Designing a minibinder against a DUF6699 protein

The target is a DUF6699 domain-containing protein from the fungal family Mycenaceae, and the sequence used here may be just one domain of it. The site is a largely helical surface where aromatic and aliphatic side chains lie among several lysines and arginines. Every structure and binding outcome below is computed, and none comes from an experiment.

Target sequence: MKATVKEVPLKDESIALSWPLLPFTERRQHPLVYYDVAFNPRDPANIKDNRRVHFLALPEEDRELPVSTHCKLTEIVIHCPRVGSLVVERAEGLRCIDIFYAIYCKYQKKPRSHEMPTDMSKYQPAFEQRCNDCPGLAEFNRTKIGFLRVDLLKGKRIFEGLKRSNGRWELLFDAPGPPRKH

Starting binder, 91 residues: DLEAFMQAVERFIQAIESNNASEASQAEEEAEELIIQLFNEEEDGGEDQANEQFIQEFLDLYREILQNRGGRDARRLLREILAILRQREHQ

This is the structural model for those sequences.
């Protein structure tokens, strides 16, 4: 009988990510999925397959791909710009949708006091854009919800993958999100 | 407080079903106020991850109700909110 082996890999470098999470070689190509993290990824319309010219919604089977192609990963720690570390856990094994949803939820929260910028004028355009992304919700988002962590990204809301750097996973964003089509 | 929120949602559903516009408006306003309060209290982060996801799920459902105001599915969405709350209360 083989000795008991931890299900979590001993070295993080050996983890091969499923294709929806890959950082496509820095910035030479568009990311393989299109996902604006200001939008709920559980709505299938909000994650698109960017491998093809038609830009179709990412099928459920691809959203439910395991995070790692090589092992059953049940926990991942992701360093997120402006908002610190995100721990994502699933005892049955992490799926790509679990990562997208955790990122969404992390950035939908109110900034902590130490996360707040001293000069809010630099972030006002991103806040207003988010409120106006959904015209029917603009007043609710502006007056009831207010400024959110996602606004700290200054409009750079497009998911660009997870990169392994210095022994940790880094969440990447590259460009402002496109205007939401209604 | 989750119990007060659940009671407000129940009153809202009851008022809609009985065509009581005044009570429906009052109950909706109370429910919104309570969910926003819960959302603001949950921004402490890291203390109860399940509770944070629960609040986000409610806000997403509530946004859906606001976008479909007067729509055929508003009552169903509110019942989903109640079902989630009652399941969580038993945990």
């Amino acid at each position: 009988m083989k000795a008991t082996v931890k299900e979590v890999p001993l070295k993080d470098e050996s983890i091969a990510l499923s294709w929806p999470l890959l950082p496509f070689t820095e910035r030479r190509q568009h990311p393989l999925v299109y996902y604006d993290v200001a939008f709920n990824p559980r709505d299938p319309a909000n994650i698109k397959d960017n491998r093809r010219v038609h830009f179709l919604a990412l099928p459920e089977e691809d959203r439910e791909l395991p995070v790692s192609t090589h092992c059953k990963l049940t926990e991942i720690v992701i360093h997120c710009p402006r908002v610190g570390s995100l721990v994502v856990e699933r005892a049955e094994g992490l799926r790509c949708i679990d990562i997208f949803y955790a990122i969404y939820c992390k950035y939908q929260k109110k900034p902590r006091s130490h996360e707040m910028p001293t000069d809010m004028s630099k972030y006002q355009p991103a806040f207003e854009q988010r409120c106006n992304d959904c015209p029917g919700l603009a007043e609710f988002n502006r007056t009831k919800i207010g400024f959110l962590r996602v606004d700290l990204l200054k409009g750079k809301r497009i998911f660009e993958g997870l990169k392994r750097s210095n022994g940790r996973w880094e969440l990447l964003f590259d460009a402002p999100g496109p205007p939401r089509k209604h | 407080d989750l119990e007060a929120f659940m009671q407000a949602v129940e009153r809202f559903i009851q008022a809609i079903e009985s065509n009581n516009a005044s009570e429906a408006s009052q109950a909706e306003e109370e429910a919104e106020e309570l969910i926003i309060q819960l959302f603001n209290e949950e921004e402490d982060g890291g203390e109860d991850q399940a509770n944070e996801q629960f609040i986000q799920e409610f806000l997403d459902l509530y946004r859906e109700i606001l976008q479909n105001r007067g729509g055929r599915d508003a009552r169903r969405l509110l019942r989903e909110i109640l079902a989630i709350l009652r399941q969580r209360e038993h945990q």

The binder meets the site with its second helix, which includes positions 32 to 43, and its third, which includes positions 52 to 67. Each trial applies two mutations to the binder and compares the result with the running best, initially the starting design.

1. The first trial changes glutamate 43 to threonine and arginine 63 to glutamate. Glu43 has no steady contact, while Arg63 rests against the target's Leu137. Per the model, binding moves sharply downward. The variant cannot be placed on the target with confidence, so there are no new contacts to read. Reversing a charge at the interface is the likelier cause, though the threonine may contribute.

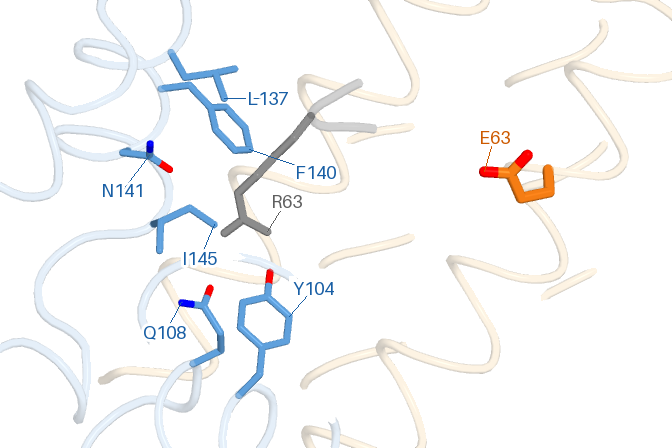
Arginine 63 to glutamate, overlaid on the earlier pose near the target's Leu137, Phe140 and Asn141, with the old side chain gray, the new one orange and target residues blue. In every panel, a dashed line is a polar contact in that particular model; the text goes by what most predictions agree on, which may be fewer bonds.

2. Next come asparagine 40 to isoleucine and aspartate 60 to serine. The binder's Asn40 only grazes the target's Lys110, whereas Asp60 hydrogen bonds to the target's Asn40 and Tyr104 and lies against that tyrosine. With these mutations present, predicted binding appears greatly diminished. No reliable pose emerges. Serine is shorter and uncharged, and may be unable to bridge both partners.

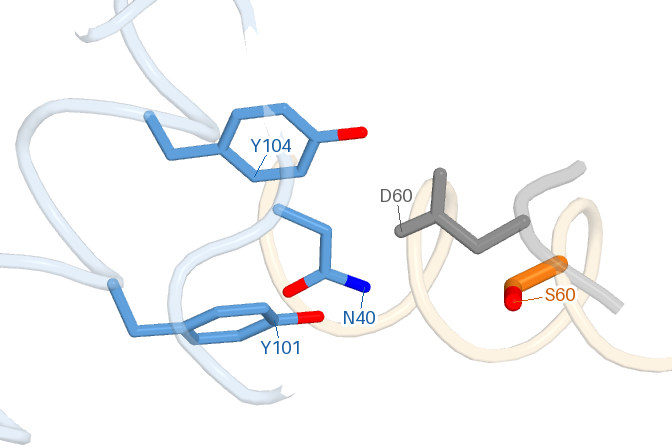
Aspartate 60 to serine, overlaid on the earlier pose beside the target's Asn40, Tyr101 and Tyr104.

3. This trial changes phenylalanine 39 to histidine and glutamate 42 to asparagine. Phe39 sits among the target's Lys109, Lys110, Ile145 and Leu148, and Glu42 has no lasting partner. As far as predicted binding goes, the pair is strongly beneficial, and it becomes the running best. His39 keeps the Lys110 contact and hydrogen bonds to the backbone of the target's Gln108, while Asn42 brushes Lys109. The binder's Gln53 and Leu59 also gain contacts with the target's Cys105 and Phe140, although Gln56 and Glu57 each lose a polar interaction. A ring that can hydrogen bond plausibly suits this partly polar spot better than a purely greasy one.

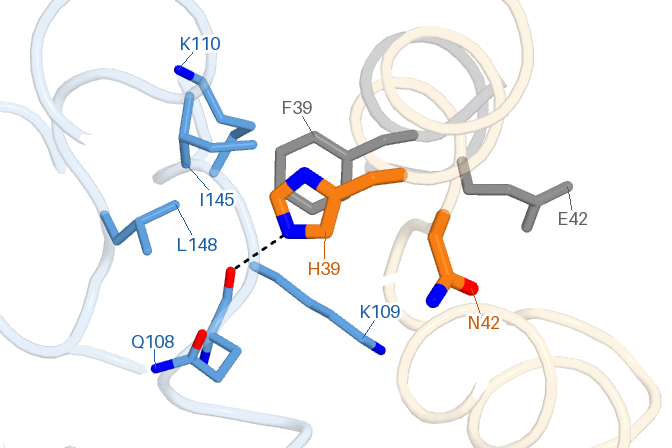
Phenylalanine 39 to histidine and glutamate 42 to asparagine, with the target's Gln108, Lys109, Lys110, Ile145 and Leu148.

4. Here the mutations are glutamate 57 to alanine and aspartate 60 to alanine. Glu57 lightly touches the target's Arg42 and Tyr101, and Asp60 still bonds to the target's Asn40 and Tyr104. Built from the running best, this variant is predicted to be much the weaker binder. Its position on the target is uncertain. Alanine's methyl group cannot replace the hydrogen bonds of Asp60, the residue shared with trial 2.

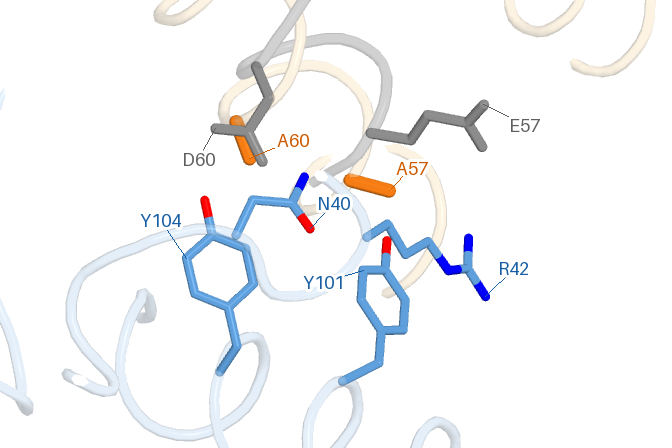
Glutamate 57 to alanine and aspartate 60 to alanine, with the target's Asn40, Arg42, Tyr101 and Tyr104.

5. Now we try glutamate 43 to serine and glutamine 53 to tyrosine. Glu43 skims the target's Lys109, and Gln53 lies against its Tyr101 and Cys105. Modelled binding moves neither up nor down to any clear degree, so the running best stays. Ser43 makes a backbone hydrogen bond to Lys109. Tyr53 keeps both neighbors, adds the target's Ala102 and forms a backbone hydrogen bond with Tyr101. Both residues seem to fit, but their extra contacts bring no evident gain.

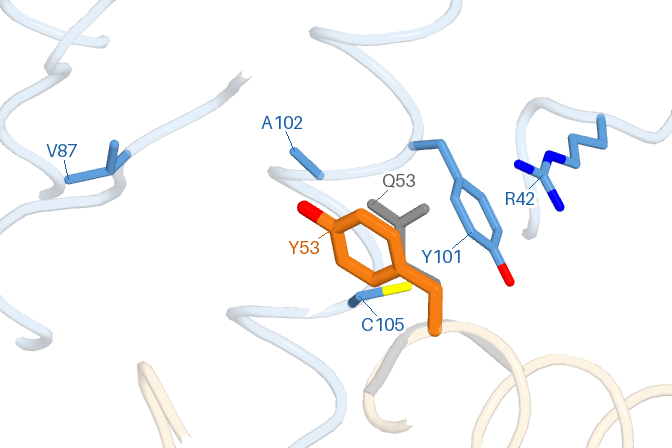
Glutamine 53 to tyrosine, with the target's Tyr101, Ala102 and Cys105.

6. The next pair is arginine 63 to valine and glutamine 67 to tryptophan. Both original residues touch the target's Leu137. Arg63 now also hydrogen bonds to the target's Gln108 and Asn141, despite the like charge of its nearby Arg130. In the presence of these mutations, computed binding appears severely reduced. The model finds no dependable arrangement. Valine lacks arginine's reach and hydrogen bond donors, a loss that could also explain trial 1, though tryptophan's bulk may matter too.

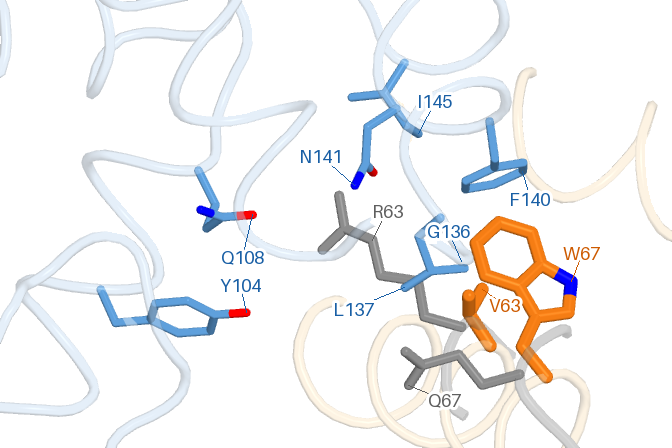
Arginine 63 to valine and glutamine 67 to tryptophan, overlaid on the earlier pose near the target's Gln108, Leu137 and Asn141.

7. This variant carries isoleucine 36 to phenylalanine and glutamate 43 to leucine. Ile36 nestles against the target's Phe140 and Lys144, while Glu43 has only its faint contact with Lys109. For predicted binding, the combination is highly detrimental. Phe36 keeps the same partners and Leu43 grazes the target's Lys109 and Arg112. However, the binder's Glu32 loses its Phe140 contact and its salt bridge to Lys144, and Gln53 leaves Cys105. The larger ring may displace Glu32, one helical turn away.

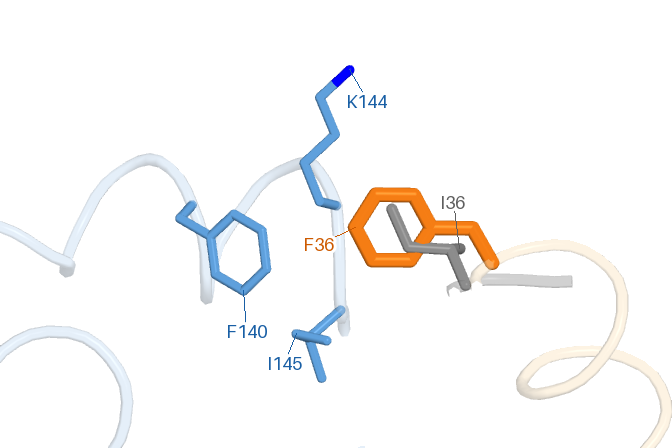
Isoleucine 36 to phenylalanine, with the target's Phe140, Lys144 and Ile145.

8. Two arginines enter, through isoleucine 36 to arginine and glutamine 53 to arginine. Ile36 contacts the target's Phe140 and Lys144, and Gln53 its Tyr101 and Cys105. Compared with the running best, the variant is expected to bind far more weakly. No trustworthy pose is available. Repulsion is a reasonable guess, since the new positive charges would sit near the target's Lys144 and Arg42.

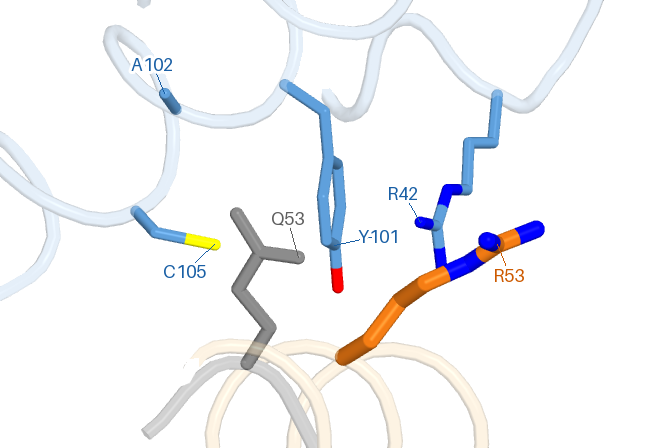
Glutamine 53 to arginine, overlaid on the earlier pose near the target's Arg42, Tyr101, Ala102 and Cys105.

9. The mutations here are histidine 39 to tyrosine and glutamate 57 to tryptophan. His39 bonds to the backbone of the target's Gln108 and touches Lys110, while Glu57 sits at the fringe of its Arg42 and Tyr101. According to the model, binding falls steeply. The complex is too uncertain to inspect. Tyrosine may be too long to reproduce the histidine's hydrogen bond, and tryptophan removes an acid from beside an arginine.

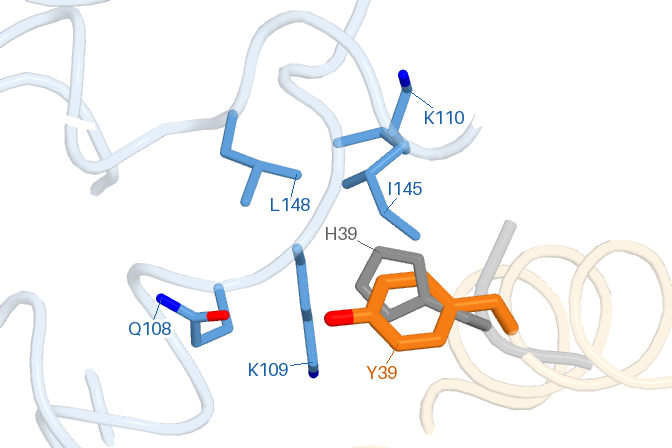
Histidine 39 to tyrosine, overlaid on the earlier pose among the target's Gln108, Lys109, Lys110, Ile145 and Leu148.

10. This trial makes glutamate 52 to aspartate and phenylalanine 58 to isoleucine. Glu52 lies along the target's Lys109 and forms a salt bridge with it, while Phe58 has no steady target contact. With both in place, predicted binding appears enhanced, and this becomes the running best. Asp52 preserves both interactions, and Ile58 also stays off the interface. The binder's Gln56 regains a hydrogen bond to the target's Tyr104, while Ile36 slips off Phe140. The contacts do not settle the cause, but a shorter acid or altered packing within the binder could reseat the third helix.

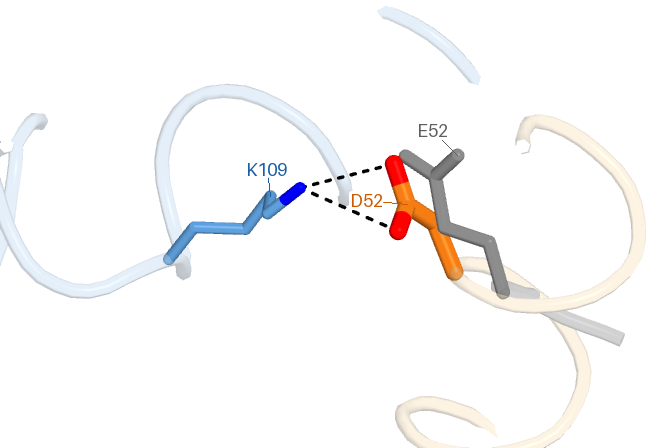
Glutamate 52 to aspartate, with the target's Lys109.

11. Next are glutamate 43 to tryptophan and aspartate 60 to isoleucine. Glu43 now has a backbone hydrogen bond to the target's Lys109, and Asp60 holds the target's Asn40 and Tyr104. Where modelled binding is concerned, the pair is detrimental. Trp43 leans on the target's Gln108 and Lys109, while Ile60 touches only the target's Asn40. The binder's Gly46 and Glu47 gain polar contacts and Ile36 returns to Phe140, but His39 loses its hydrogen bond and Leu59 its packing. The new surface apparently cannot compensate for the lost anchors.

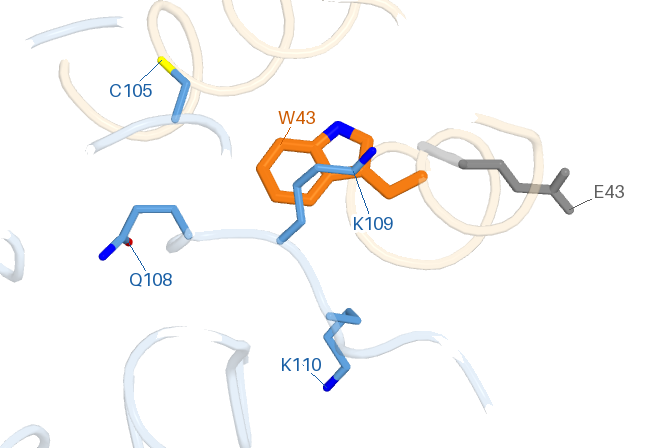
Glutamate 43 to tryptophan, with the target's Cys105, Gln108, Lys109 and Lys110.

12. This trial changes leucine 59 to tyrosine and leucine 66 to tyrosine. Both leucines touch the target's Phe140, with Leu59 also reaching Ile145 and Leu66 reaching Leu137. The variant is predicted to be a weaker binder than the running best. The tyrosines keep those partners, and the binder's Ile36 and Asn40 gain contacts, but His39, Asp52 and Gln53 each lose one. Two larger rings may tilt the binder away from its grip elsewhere.

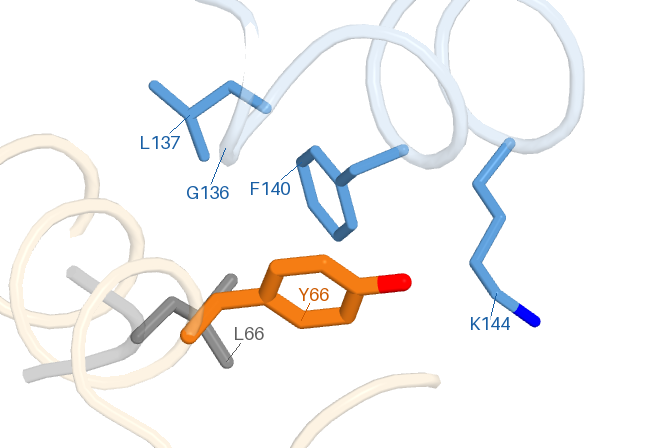
Leucine 66 to tyrosine, with the target's Leu137, Phe140 and Lys144.

13. Now come glutamate 43 to arginine and glutamate 57 to aspartate. Glu43 has its backbone bond to the target's Lys109, and Glu57 just reaches the target's Arg42 and Tyr101. Per the model, binding drops a long way. Asp57 gains a salt bridge to Arg42 and a hydrogen bond to Tyr101, but Arg43 merely brushes the target's Lys109 and Lys110. The binder's Glu32 loses its salt bridge, and Arg63 its bond to the target's Asn141. A positive charge beside two lysines is the more obvious suspect.

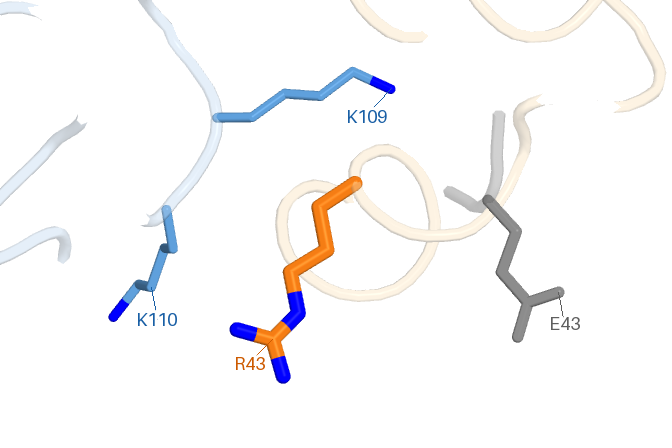
Glutamate 43 to arginine near the target's Lys109 and Lys110, with the old binder overlaid on the new pose.

14. Here we have glutamine 56 to methionine and leucine 59 to threonine. Gln56 contacts the target's Tyr104, Cys105 and Gln108, hydrogen bonding to the tyrosine, while Leu59 touches its Phe140 and Ile145. With these mutations, computed binding appears essentially unaffected, and the running best stays. Met56 keeps all three neighbors without the hydrogen bond, and Thr59 has no steady contact. Among other shifts, the binder's Ile36 picks up Phe140 and His39 picks up Ile145, perhaps covering for the missing leucine.

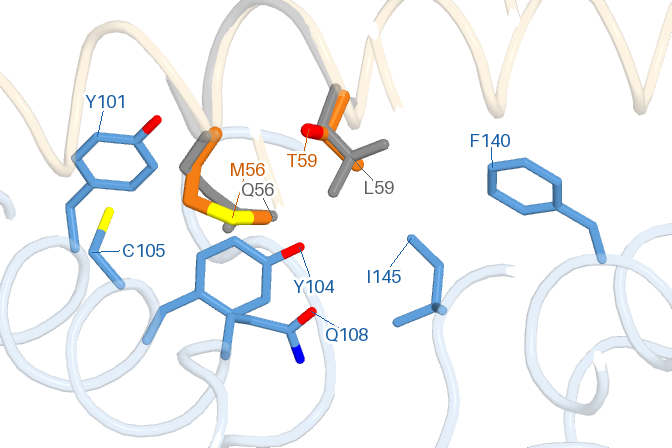
Glutamine 56 to methionine and leucine 59 to threonine, with the target's Tyr104, Cys105, Gln108, Phe140 and Ile145.

15. This pair is glutamate 32 to tryptophan and aspartate 52 to asparagine. Glu32 touches the target's Phe140 and forms a salt bridge with Lys144, while Asp52 forms one with Lys109. As far as predicted binding goes, the change is very harmful. Trp32 finds no steady partner, and Asn52 touches Lys109 without the charge pairing. The binder's His39, Gln56 and Leu59 also lose interactions. Removing both salt bridges probably loosens both helices.

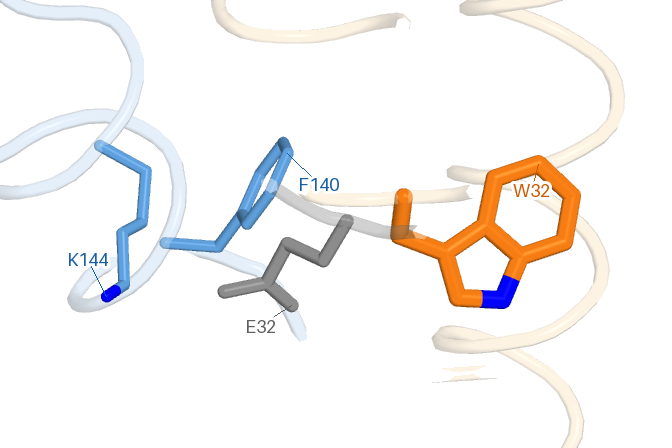
Glutamate 32 to tryptophan, with the target's Phe140 and Lys144.

16. Glutamate 43 to serine and glutamine 53 to tyrosine return, now alongside Asp52 and Ile58. Glu43 has a backbone bond to the target's Lys109, and Gln53 touches its Tyr101 and Cys105. This variant is predicted to be the stronger binder and becomes the running best. Ser43 touches the target's Lys110 and hydrogen bonds to its backbone, while Tyr53 spreads across Tyr101, Ala102 and Cys105. The binder's Asn40, Gly45 and Glu47 gain contacts with the target's Lys110, Arg112 and Lys106, respectively. The small serine may let the loop between the helices settle closer. Since this pair is neutral in trial 5, its predicted value seems to depend on the surrounding sequence.

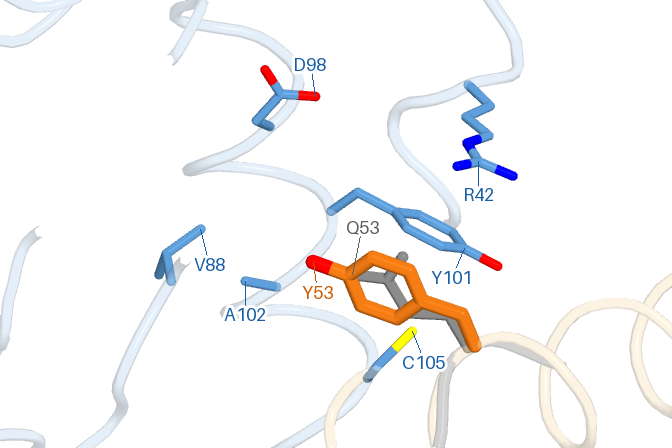
Glutamine 53 to tyrosine, with the target's Tyr101, Ala102 and Cys105.

The overall best is the design from trial 16, which carries the mutations of trials 3, 10 and 16. It has a confidently modelled interface and is predicted to bind far better than the start.

Final binder: DLEAFMQAVERFIQAIESNNASEASQAEEEAEELIIQLHNENSDGGEDQANDYFIQEILDLYREILQNRGGRDARRLLREILAILRQREHQ

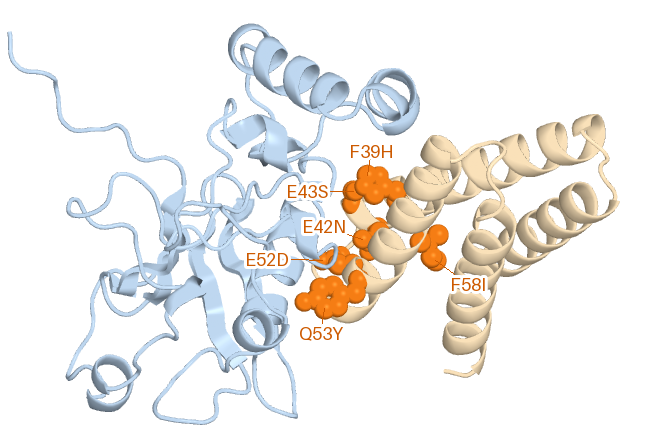
The whole final complex, with the target pale blue, the binder pale orange and side chains that differ from the start as orange spheres.

Because the mutations come in pairs, advice on any one position is an inference. The predictions favor acids facing the target's lysines: the binder's Glu32 at Lys144, and Glu47 and Asp52 at Lys109. They favor hydrogen bonding side chains that match their partners' reach, with His39 and Ser43 at the backbone of the target's Gln108 and Lys110, Asp60 at the target's Asn40 and Tyr104, and Arg63 at its Gln108 and Asn141.

For packing, the predictions favor aliphatic residues at binder positions 36 and 66, around the target's Lys144, Phe140 and Leu137, and accept a tyrosine at 53 over its Tyr101 and Cys105. Positions 56 and 59 tolerate methionine and threonine together. The changes to avoid are added positive charge at 36, 43 or 53, larger aromatic rings at 32, 36, 39, 43, 59 or 66, and the loss of Asp60, Arg63 or the salt bridges to the lysines.